# Computed Edits to a Nanobody Against 30S Ribosomal Protein S24e

The target is 30S ribosomal protein S24e, and the binder is a nanobody. Residues are numbered sequentially along each chain.

Target sequence: MDETILTLHPQGKKGVRIDRSKYDAMKNTLLQTLATRPLTHDELTNAVVKALKGKFQGSIRWYMEATKLDLEARKVIERVPGEAHDVYRVKKG

Starting nanobody sequence: QVQLVESGGGLVQAGGSLRLSCTASGYPFSKLFLAWYRQAPGKERELVAAIFTFGGTIYADSVKGRFTISRDNTKNTVSLQMDSLKPEDTAVYYCNANRFSGDSYELESFWGQGTQVTVSS

Co-folded model of the target and the binder:
């Protein structure tokens, strides 16, 4: 099992190498949070921070941004079309 | 597949407390993330609280400080402790269980039949 993952970026920019267990924890948190409803970036950030406070080693916001960009690049989550601001949702199949 | 049975609803005076409970079967409980939703007459169903597989929680602003969601993976239960109840908390409360299935991360949601909570003034 790989101990790290190199994240993707939706615009093809250079990703970051992060610990696999932190990526998995953040991915599960992001997906479970967005499953409740589509959220703006600020709403998502606040929810993830509250959900992981005291349970995540490292910068929650930094790992959230890295993982969120990776999930966008992989088409697992998306920005809601037609919204003027950054509203995110789990991509519908 | 996943079956959810709620209990603990009823009538209570404003300022009182109730504890809702929901038992899940048909899937490994530790792999489910769980929530309570509520729906008042004429209103859309709204999230009250969620508890994730890691134990992290989120709450609607209207219930923060008054409600507490918890899970017991040994009893396959999720609970909602509701304190300092107000008439506006009156609603049908639904237990909700969710999983992401397969490598595609498709969301699958399961719902209980609901339990009535009525808070009298």
């Amino acid at each position: 099992m790989d101990e790290t993952i190199l994240t993707l970026h939706p615009q093809g920019k250079k990703g970051v190498r992060i610990d696999r267990s932190k990526y998995d924890a953040m991915k599960n948190t992001l997906l479970q949070t967005l499953a409740t409803r589509p959220l703006t970036h600020d709403e998502l950030t606040n929810a993830v921070v509250k959900a992981l406070k005291g349970k995540f080693q490292g910068s929650i916001r930094w790992y959230m941004e890295a993982t969120k960009l990776d999930l966008e690049a992989r088409k697992v989550i998306e920005r809601v079309p037609g919204e003027a601001h950054d509203v995110y949702r789990v991509k519908k199949g | 597949q996943v079956q959810l049975v709620e209990s603990g609803g009823g009538l209570v005076q404003a300022g009182g407390s109730l504890r809702l409970s929901c038992t899940a079967s048909g899937y490994p409980f530790s792999k489910l993330f769980l929530a309570w939703y509520r729906q008042a007459p004429g209103k859309e169903r709204e999230l009250v609280a969620a508890i994730f597989t890691f134990g992290g929680t989120i709450y609607a602003d209207s219930v923060k400080g008054r409600f507490t969601i918890s899970r017991d993976n040994t009893k396959n239960t999720v609970s909602l402790q509701m304190d300092s109840l107000k008439p506006e908390d009156t609603a049908v409360y639904y237990c909700n269980a969710n999983r992401f299935s397969g490598d595609s991360y498709e969301l699958e949601s399961f719902w209980g039949q609901g339990t009535q909570v009525t808070v009298s003034s």

No laboratory measurement stands behind this account: the structures were computed, and each effect on binding was called from a structure prediction model's score for the interface.

## G to Y at position 56

The first edit was G to Y at position 56, in CDR2 of the nanobody. In the starting design, G56 made only slight contact with target residues A51 and K55, since glycine has no side chain to offer.

Binding was evaluated computationally for this edit, which was predicted to help. In the new model, Y56 packed against target K50 and A51, and the pose shifted. In CDR3, binder F100 and L107 both gained packing on target V90, and E106 gained packing on G93. The close approach of binder K64 to target K50, two like charges, disappeared. A likely reason is that the broad tyrosine ring covers target surface that glycine left open. Y56 became part of the working design.

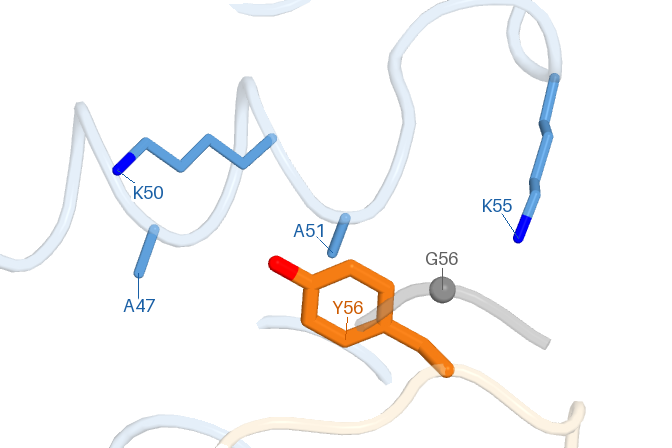
Close-up of G to Y at position 56, with the old side chain in gray, the new one in orange and target residues A47, K50, A51 and K55 in blue. Only one of the repeated predictions is pictured each time, with dashes for its possible hydrogen bonds; the description keeps to bonds found in a majority of the models.

## Y to M at position 105 and E to R at position 106

This step made two neighboring edits in CDR3: Y to M at position 105 and E to R at position 106. Y105 had hydrogen-bonded to target K27 and packed on K27 and V76. E106 had packed on target G93.

What the double variant does to predicted binding, relative to the working design, is improve it. M105 kept the packing on target V76 but lost both contacts with K27. The R106 side chain hydrogen-bonded to the backbone of target K75 and packed on K91, K92 and G93, despite the like charge of K91 nearby. Binder F100 gained packing on target A35, while L107 gained packing on K92 and a backbone-to-backbone hydrogen bond with K91. The longer arginine side chain may help by reaching more of this loop, but the two edits came together and their shares cannot be separated. Both entered the working design.

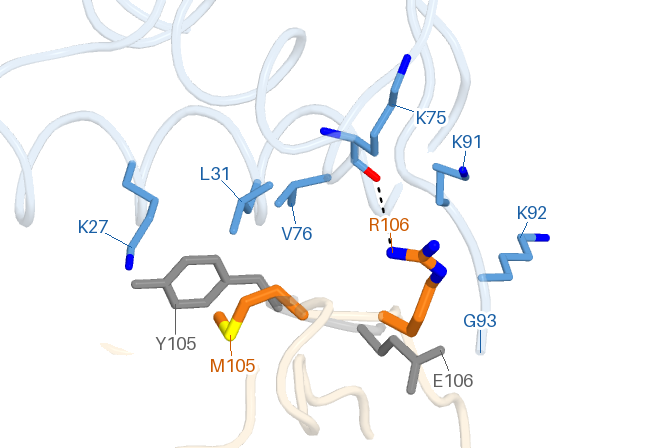
Close-up of Y to M at position 105 and E to R at position 106, with target residues K27, L31, K75, V76, K91, K92 and G93.

## R to Q at position 106

The next edit was R to Q at position 106, in CDR3. R106 was the residue just described, bonded to the backbone of target K75 and lying against K91, K92 and G93.

The sequence containing Q106 was predicted to bind the target more loosely. Q106 kept only a faint contact with target G93. Nearby, binder L107 lost its packing on target K92 and its backbone hydrogen bonds with K91 and G93. Glutamine is polar but shorter than arginine, which probably explains the lost reach. The working design kept R106.

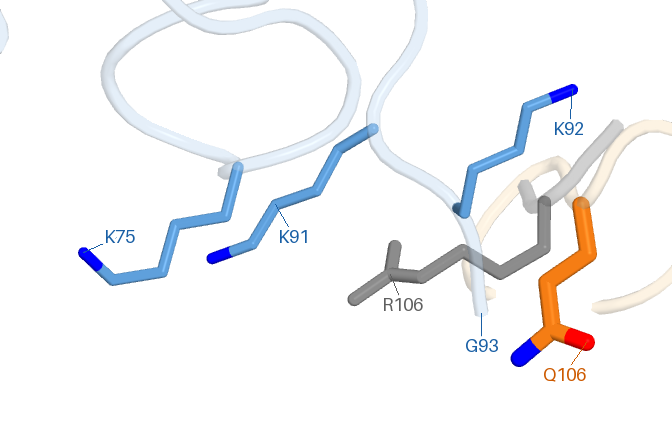
Close-up of R to Q at position 106, with target residues K75, K91, K92 and G93.

## T to S at position 53

This step tried T to S at position 53, in CDR2. T53 was focused on one target residue, Q32: it hydrogen-bonded to it through both its backbone and its side chain, and also packed against it.

The edit was flagged as a possible affinity loss by the prediction. S53 retained both hydrogen bonds to target Q32, but the packing was gone. Serine lacks threonine's methyl group, so the likely cost is that small piece of nonpolar contact. T53 stayed in the working design.

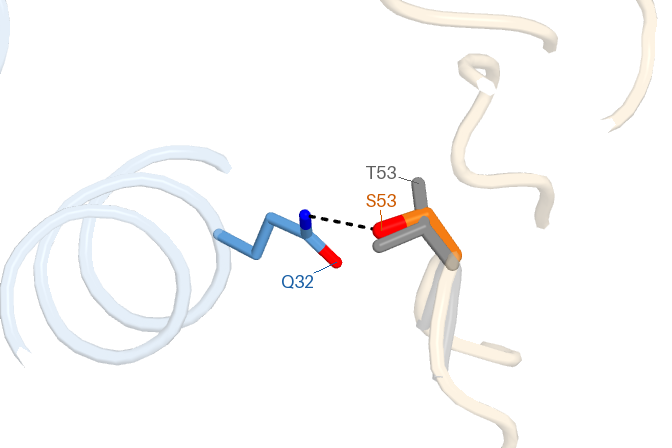
Close-up of T to S at position 53, with target residue Q32.

## F to Y at position 100

The edit here was F to Y at position 100, in CDR3. F100 packed on target L31, A35 and V90, an entirely nonpolar set of contacts.

Binding was evaluated by prediction for this edit, which was expected to help. Y100 still packed on target L31 and V90, though no longer on A35, and its side chain now hydrogen-bonded to the backbone of L31. Tyrosine keeps the aromatic ring and adds a hydroxyl, and that added polar contact plausibly outweighed the lost packing. Y100 joined the working design.

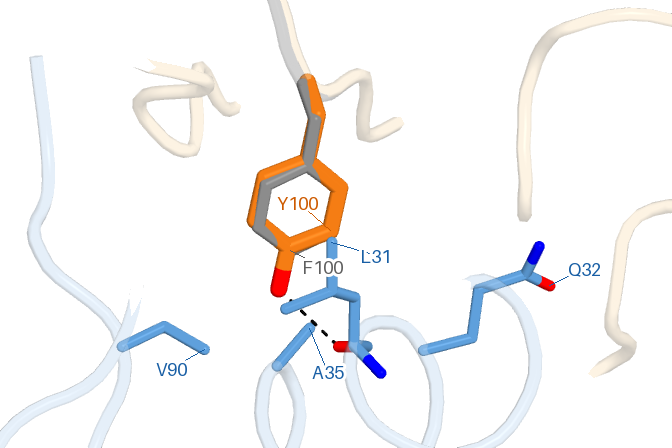
Close-up of F to Y at position 100, with target residues L31, Q32, A35 and V90.

## F to L at position 54

This step tried F to L at position 54, in CDR2. F54 packed on target T29.

What the L54 variant does to predicted binding, relative to the working design, is reduce it by a large margin. L54 lost the contact with target T29 and instead formed a hydrogen bond from its backbone to K55. Binder M105 gained packing on target L31, but R106 lost its contacts with K91 and K92. Leucine is nonpolar too, but smaller and without a ring, so lost aromatic bulk is a reasonable explanation. F54 was retained.

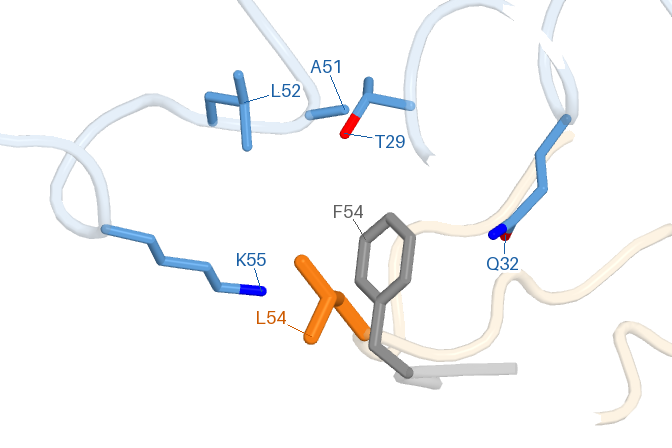
Close-up of F to L at position 54, with target residues T29, Q32, A51, L52 and K55.

## F to P at position 52 and Y to L at position 56

Two CDR2 edits were made together: F to P at position 52 and Y to L at position 56. F52 packed on target Q32 and T33, and Y56 on K50 and A51.

The sequence containing both edits was predicted to bind the target far more loosely. The model did not settle on a trustworthy placement, so there are no new contacts to interpret. Both edits remove an aromatic ring, which may be the shared problem, though neither can be blamed individually. The working design was unchanged.

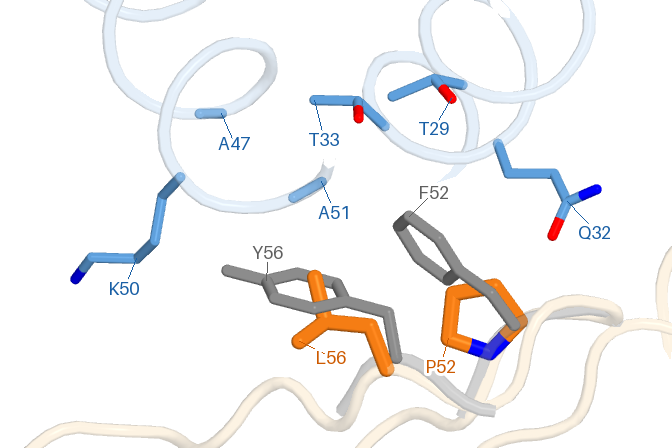
Close-up of F to P at position 52 and Y to L at position 56, the variant laid onto the earlier design's pose, with target residues T29, Q32, T33, A47, K50 and A51.

## Y to H at position 56 and L to N at position 107

This step paired Y to H at position 56, in CDR2, with L to N at position 107, in CDR3. Y56 packed on target K50 and A51. L107 packed on target A35, V90 and K92, and its backbone hydrogen-bonded with the backbones of K91 and G93.

The pair was flagged as a possible affinity loss, and a large one by prediction. Again no reliable pose emerged, so the contacts cannot show what failed. Asparagine would place a polar group where leucine met nonpolar A35 and V90, a plausible contributor, but the histidine edit is entangled with it. Y56 and L107 both stayed.

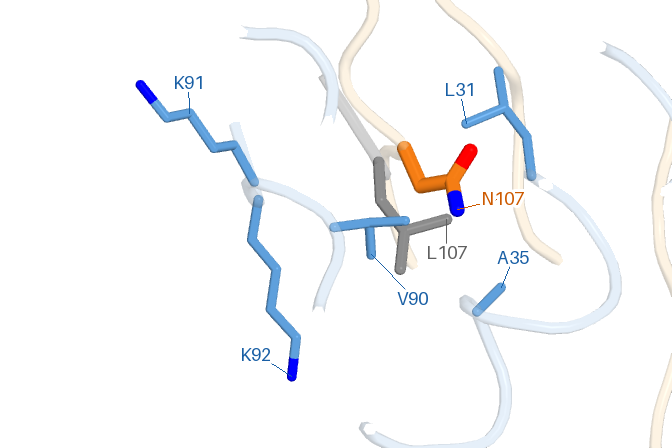
Close-up of L to N at position 107, the variant laid onto the earlier design's pose, with target residues L31, A35, V90, K91 and K92.

## F to T at position 33

The edit was F to T at position 33, the first in CDR1. F33 packed on target Q32 and A35.

Binding was evaluated computationally for this edit, which was predicted to hurt it severely. The binder could not be placed with confidence, leaving no contacts to compare. Threonine is smaller and more polar than phenylalanine, so it probably cannot replace the ring's nonpolar surface. F33 remained in the working design.

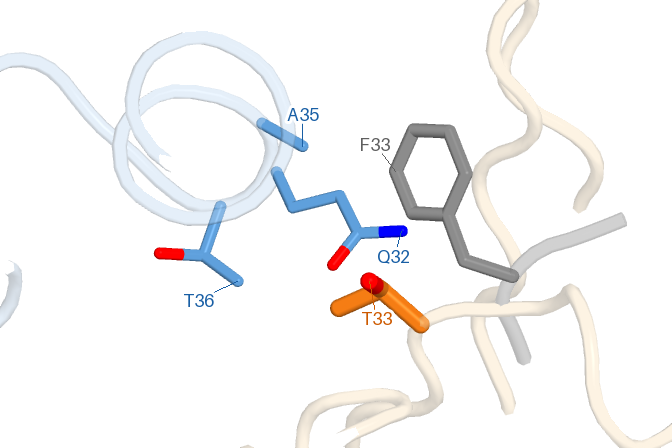
Close-up of F to T at position 33, with target residues Q32, A35 and T36.

## Y to G at position 56

This step tried Y to G at position 56, in CDR2, returning that position to its starting residue within the current working design. Y56 packed on target K50 and A51.

What the G56 variant does to predicted binding, relative to the working design, is reduce it greatly. G56 made only marginal contact with target A51 and K55, and the pose moved. Binder Y100 lost its packing on target V90, and R106 its packing on K91. The missing side chain is the likely origin of the change. Y56 was kept.

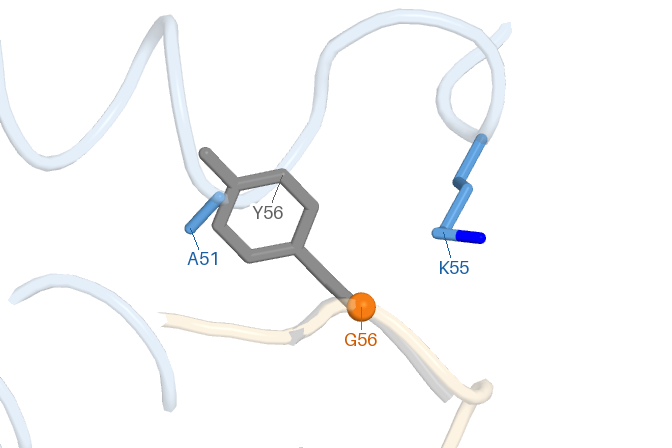
Close-up of Y to G at position 56, the old binder laid onto the new pose, with target residues A51 and K55.

## Y to G at position 56 and R to E at position 106

Here Y to G at position 56 was combined with R to E at position 106, in CDR3. Y56 packed on target K50 and A51, while R106 packed on K91, K92 and G93 with the like charge of K91 close by.

The sequence containing both edits was predicted to bind the target much more loosely. G56 again touched target A51 and K55 only weakly, and E106 held no stable contact. The pose shifted: binder F52 gained packing on target A51 and F54 on L52, but T53 lost packing on Q32, M105 on V76 and L107 on V90. Since Y to G alone had already been predicted to do great harm, the effect of glutamate remains unresolved. Neither edit was adopted.

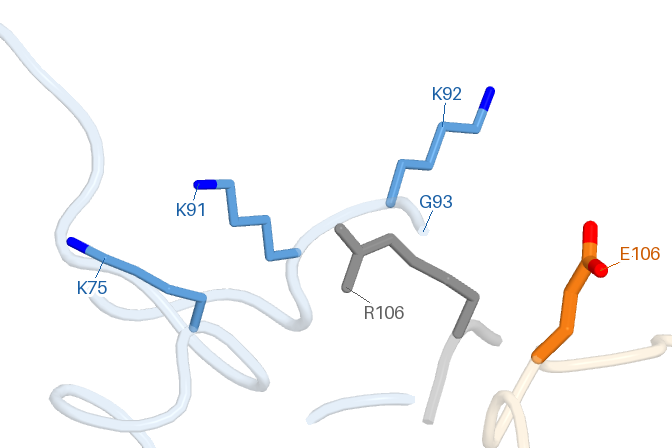
Close-up of R to E at position 106, with target residues K75, K91, K92 and G93.

## F to A at position 33

This step returned to CDR1 with F to A at position 33. F33 packed on target Q32 and A35.

The edit was flagged as a possible affinity loss, predicted to be large. No dependable pose was found, so the contacts give no direct explanation. Alanine is nonpolar but very small, which suggests that the size of the phenylalanine ring matters here. F33 stayed.

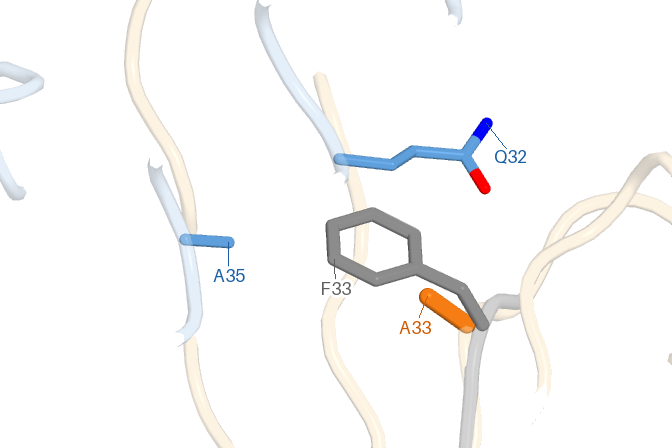
Close-up of F to A at position 33, the variant laid onto the earlier design's pose, with target residues Q32 and A35.

## T to S at position 53 and S to K at position 104

T to S at position 53, in CDR2, was next paired with S to K at position 104, in CDR3. T53 made its two hydrogen bonds to target Q32 and packed on it, while S104 just grazed V76.

Binding was evaluated by prediction for the pair, which was expected to hurt it strongly. S53 kept both hydrogen bonds but not the packing, and K104 had no lasting contact. Binder Y100 gained packing on target V76 and M105 on R74, but F54 lost T29, and Y100 lost both its hydrogen bond to the L31 backbone and its packing on V90. Adding a positive charge near a lysine-rich target surface may have contributed, though the pair does not isolate it. Both original residues remained.

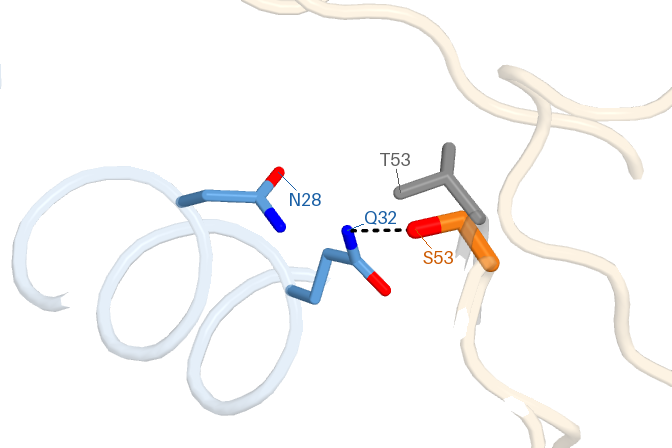
Close-up of T to S at position 53, with target residues N28 and Q32.

## R to Y at position 106

The edit was R to Y at position 106, in CDR3. R106 packed on target K91, K92 and G93.

What the Y106 variant does to predicted binding, relative to the working design, is reduce it substantially. Y106 packed only on target G93. Binder L107 lost its packing on V90 and K92 and its backbone hydrogen bond with K91. Tyrosine is large but lacks arginine's long, flexible chain, which may be what this stretch of loop suits. R106 was kept.

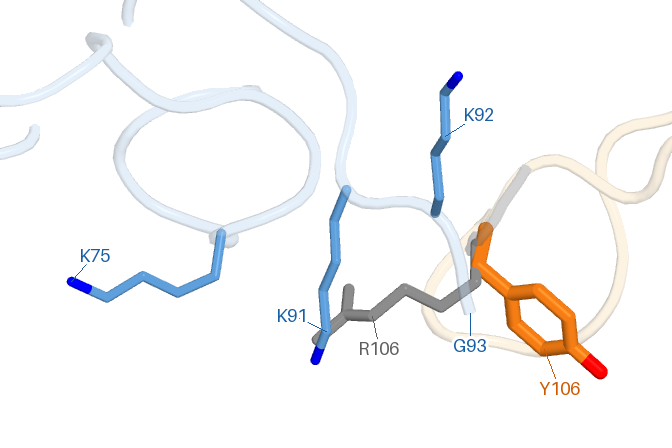
Close-up of R to Y at position 106, with target residues K75, K91, K92 and G93.

## F to M at position 52 and I to L at position 58

Two CDR2 edits came together: F to M at position 52 and I to L at position 58. F52 packed on target Q32 and T33, whereas I58 had no steady contact with the target.

The sequence containing both edits was predicted to bind the target more loosely. M52 kept target Q32 but lost T33, and L58 packed on L39. As the pose shifted, binder L47 gained packing on target R37, A50 on T36 and F54 on Q32, while Y56 lost A51 and Y100 lost V90. Methionine's lack of a ring may matter, but the paired edit leaves that uncertain. F52 and I58 stayed.

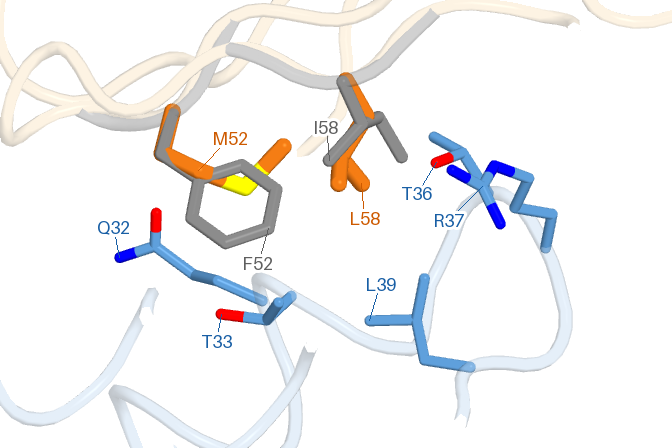
Close-up of F to M at position 52 and I to L at position 58, the old binder laid onto the new pose, with target residues Q32, T33, T36, R37 and L39.

## F to D at position 52 and Y to N at position 100

This step joined F to D at position 52, in CDR2, with Y to N at position 100, in CDR3. F52 packed on target Q32 and T33. Y100 packed on L31 and V90, and its side chain hydrogen-bonded to the L31 backbone.

The pair was flagged as a possible affinity loss, with a large effect predicted. The model gave no pose firm enough to read contacts from. Both edits exchange an aromatic residue for a smaller, more polar one, a likely difficulty, but their separate effects are unknown. The working design did not change.

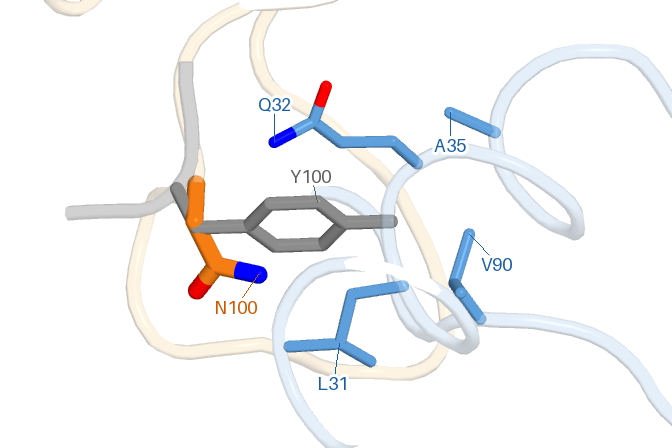
Close-up of Y to N at position 100, the variant laid onto the earlier design's pose, with target residues L31, Q32, A35 and V90.

## Y to L at position 100 and S to W at position 104

The two edits, both in CDR3, were Y to L at position 100 and S to W at position 104. Y100 packed on target L31 and V90 and hydrogen-bonded to the L31 backbone, and S104 made slight contact with V76.

Binding was evaluated computationally for the pair, which was predicted to hurt it badly. L100 still packed on target L31 but lost V90 and the hydrogen bond, while W104 packed on K27. Elsewhere, binder F54 lost target T29 and R106 lost its packing on K91. Leucine has no hydroxyl to replace tyrosine's polar contact, which may account for part of the loss, but the tryptophan's share is unknown. Y100 and S104 were retained.

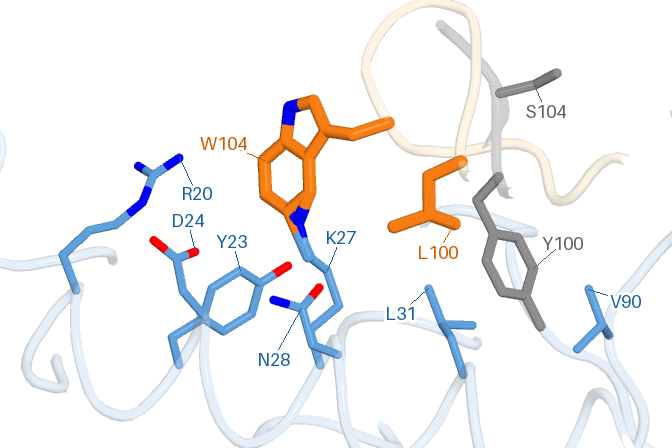
Close-up of Y to L at position 100 and S to W at position 104, with target residues R20, Y23, D24, K27, N28, L31 and V90.

## The overall best design

After this last step, the best design was the one carrying Y56, Y100, M105 and R106. It was predicted to bind far better than the starting nanobody, with a confidently modelled interface.

Final nanobody sequence: QVQLVESGGGLVQAGGSLRLSCTASGYPFSKLFLAWYRQAPGKERELVAAIFTFGYTIYADSVKGRFTISRDNTKNTVSLQMDSLKPEDTAVYYCNANRYSGDSMRLESFWGQGTQVTVSS

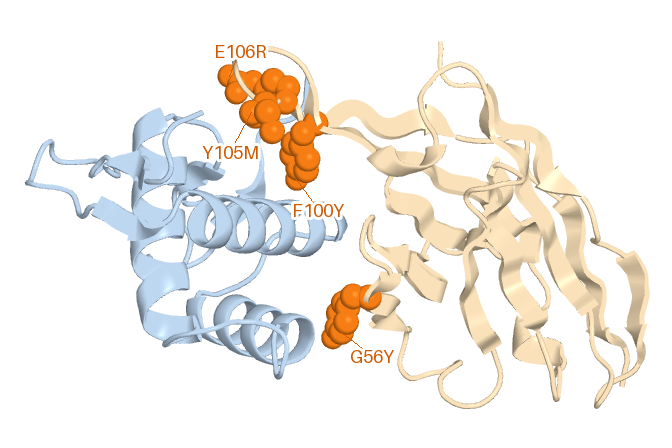
The whole final complex, with the target in pale blue, the binder in pale orange and the side chains that differ from the start as orange spheres.

## What this target wants from a binder

The predictions favor aromatic side chains against the target's helical surface. At binder position 33, phenylalanine met target Q32 and A35, and neither alanine nor threonine could stand in for it. At position 54, phenylalanine was strongly preferred to leucine. At position 56, tyrosine was favored over glycine in two separate comparisons; leucine and histidine fared badly there, but only alongside other edits. Phenylalanine at position 52 also appears worth keeping, although every replacement was tested in a pair.

Position 100 is best served by an aromatic ring with a hydroxyl: tyrosine was predicted to beat phenylalanine, combining nonpolar packing on target L31 and V90 with a hydrogen bond to the L31 backbone. Position 53 favors threonine, which both hydrogen-bonds to and packs on target Q32; serine kept only the bonds.

Near target K91, K92 and G93, position 106 favors arginine over glutamine or tyrosine. Simple charge matching would not suggest this beside lysines, so length and packing seem to matter more. The comparisons with glutamate always included another edit and do not settle its merit. Leucine at position 107 fits the nonpolar contacts with target A35 and V90, but its one replacement was also paired. Methionine at position 105 arrived with R106, so its own value is unproven.

What to avoid, on these predictions, is trimming the aromatic residues at positions 33, 54 and 56, or shortening the arginine at position 106. Lysine or tryptophan at position 104 also deserves caution, since both appeared only in pairs that fared much worse.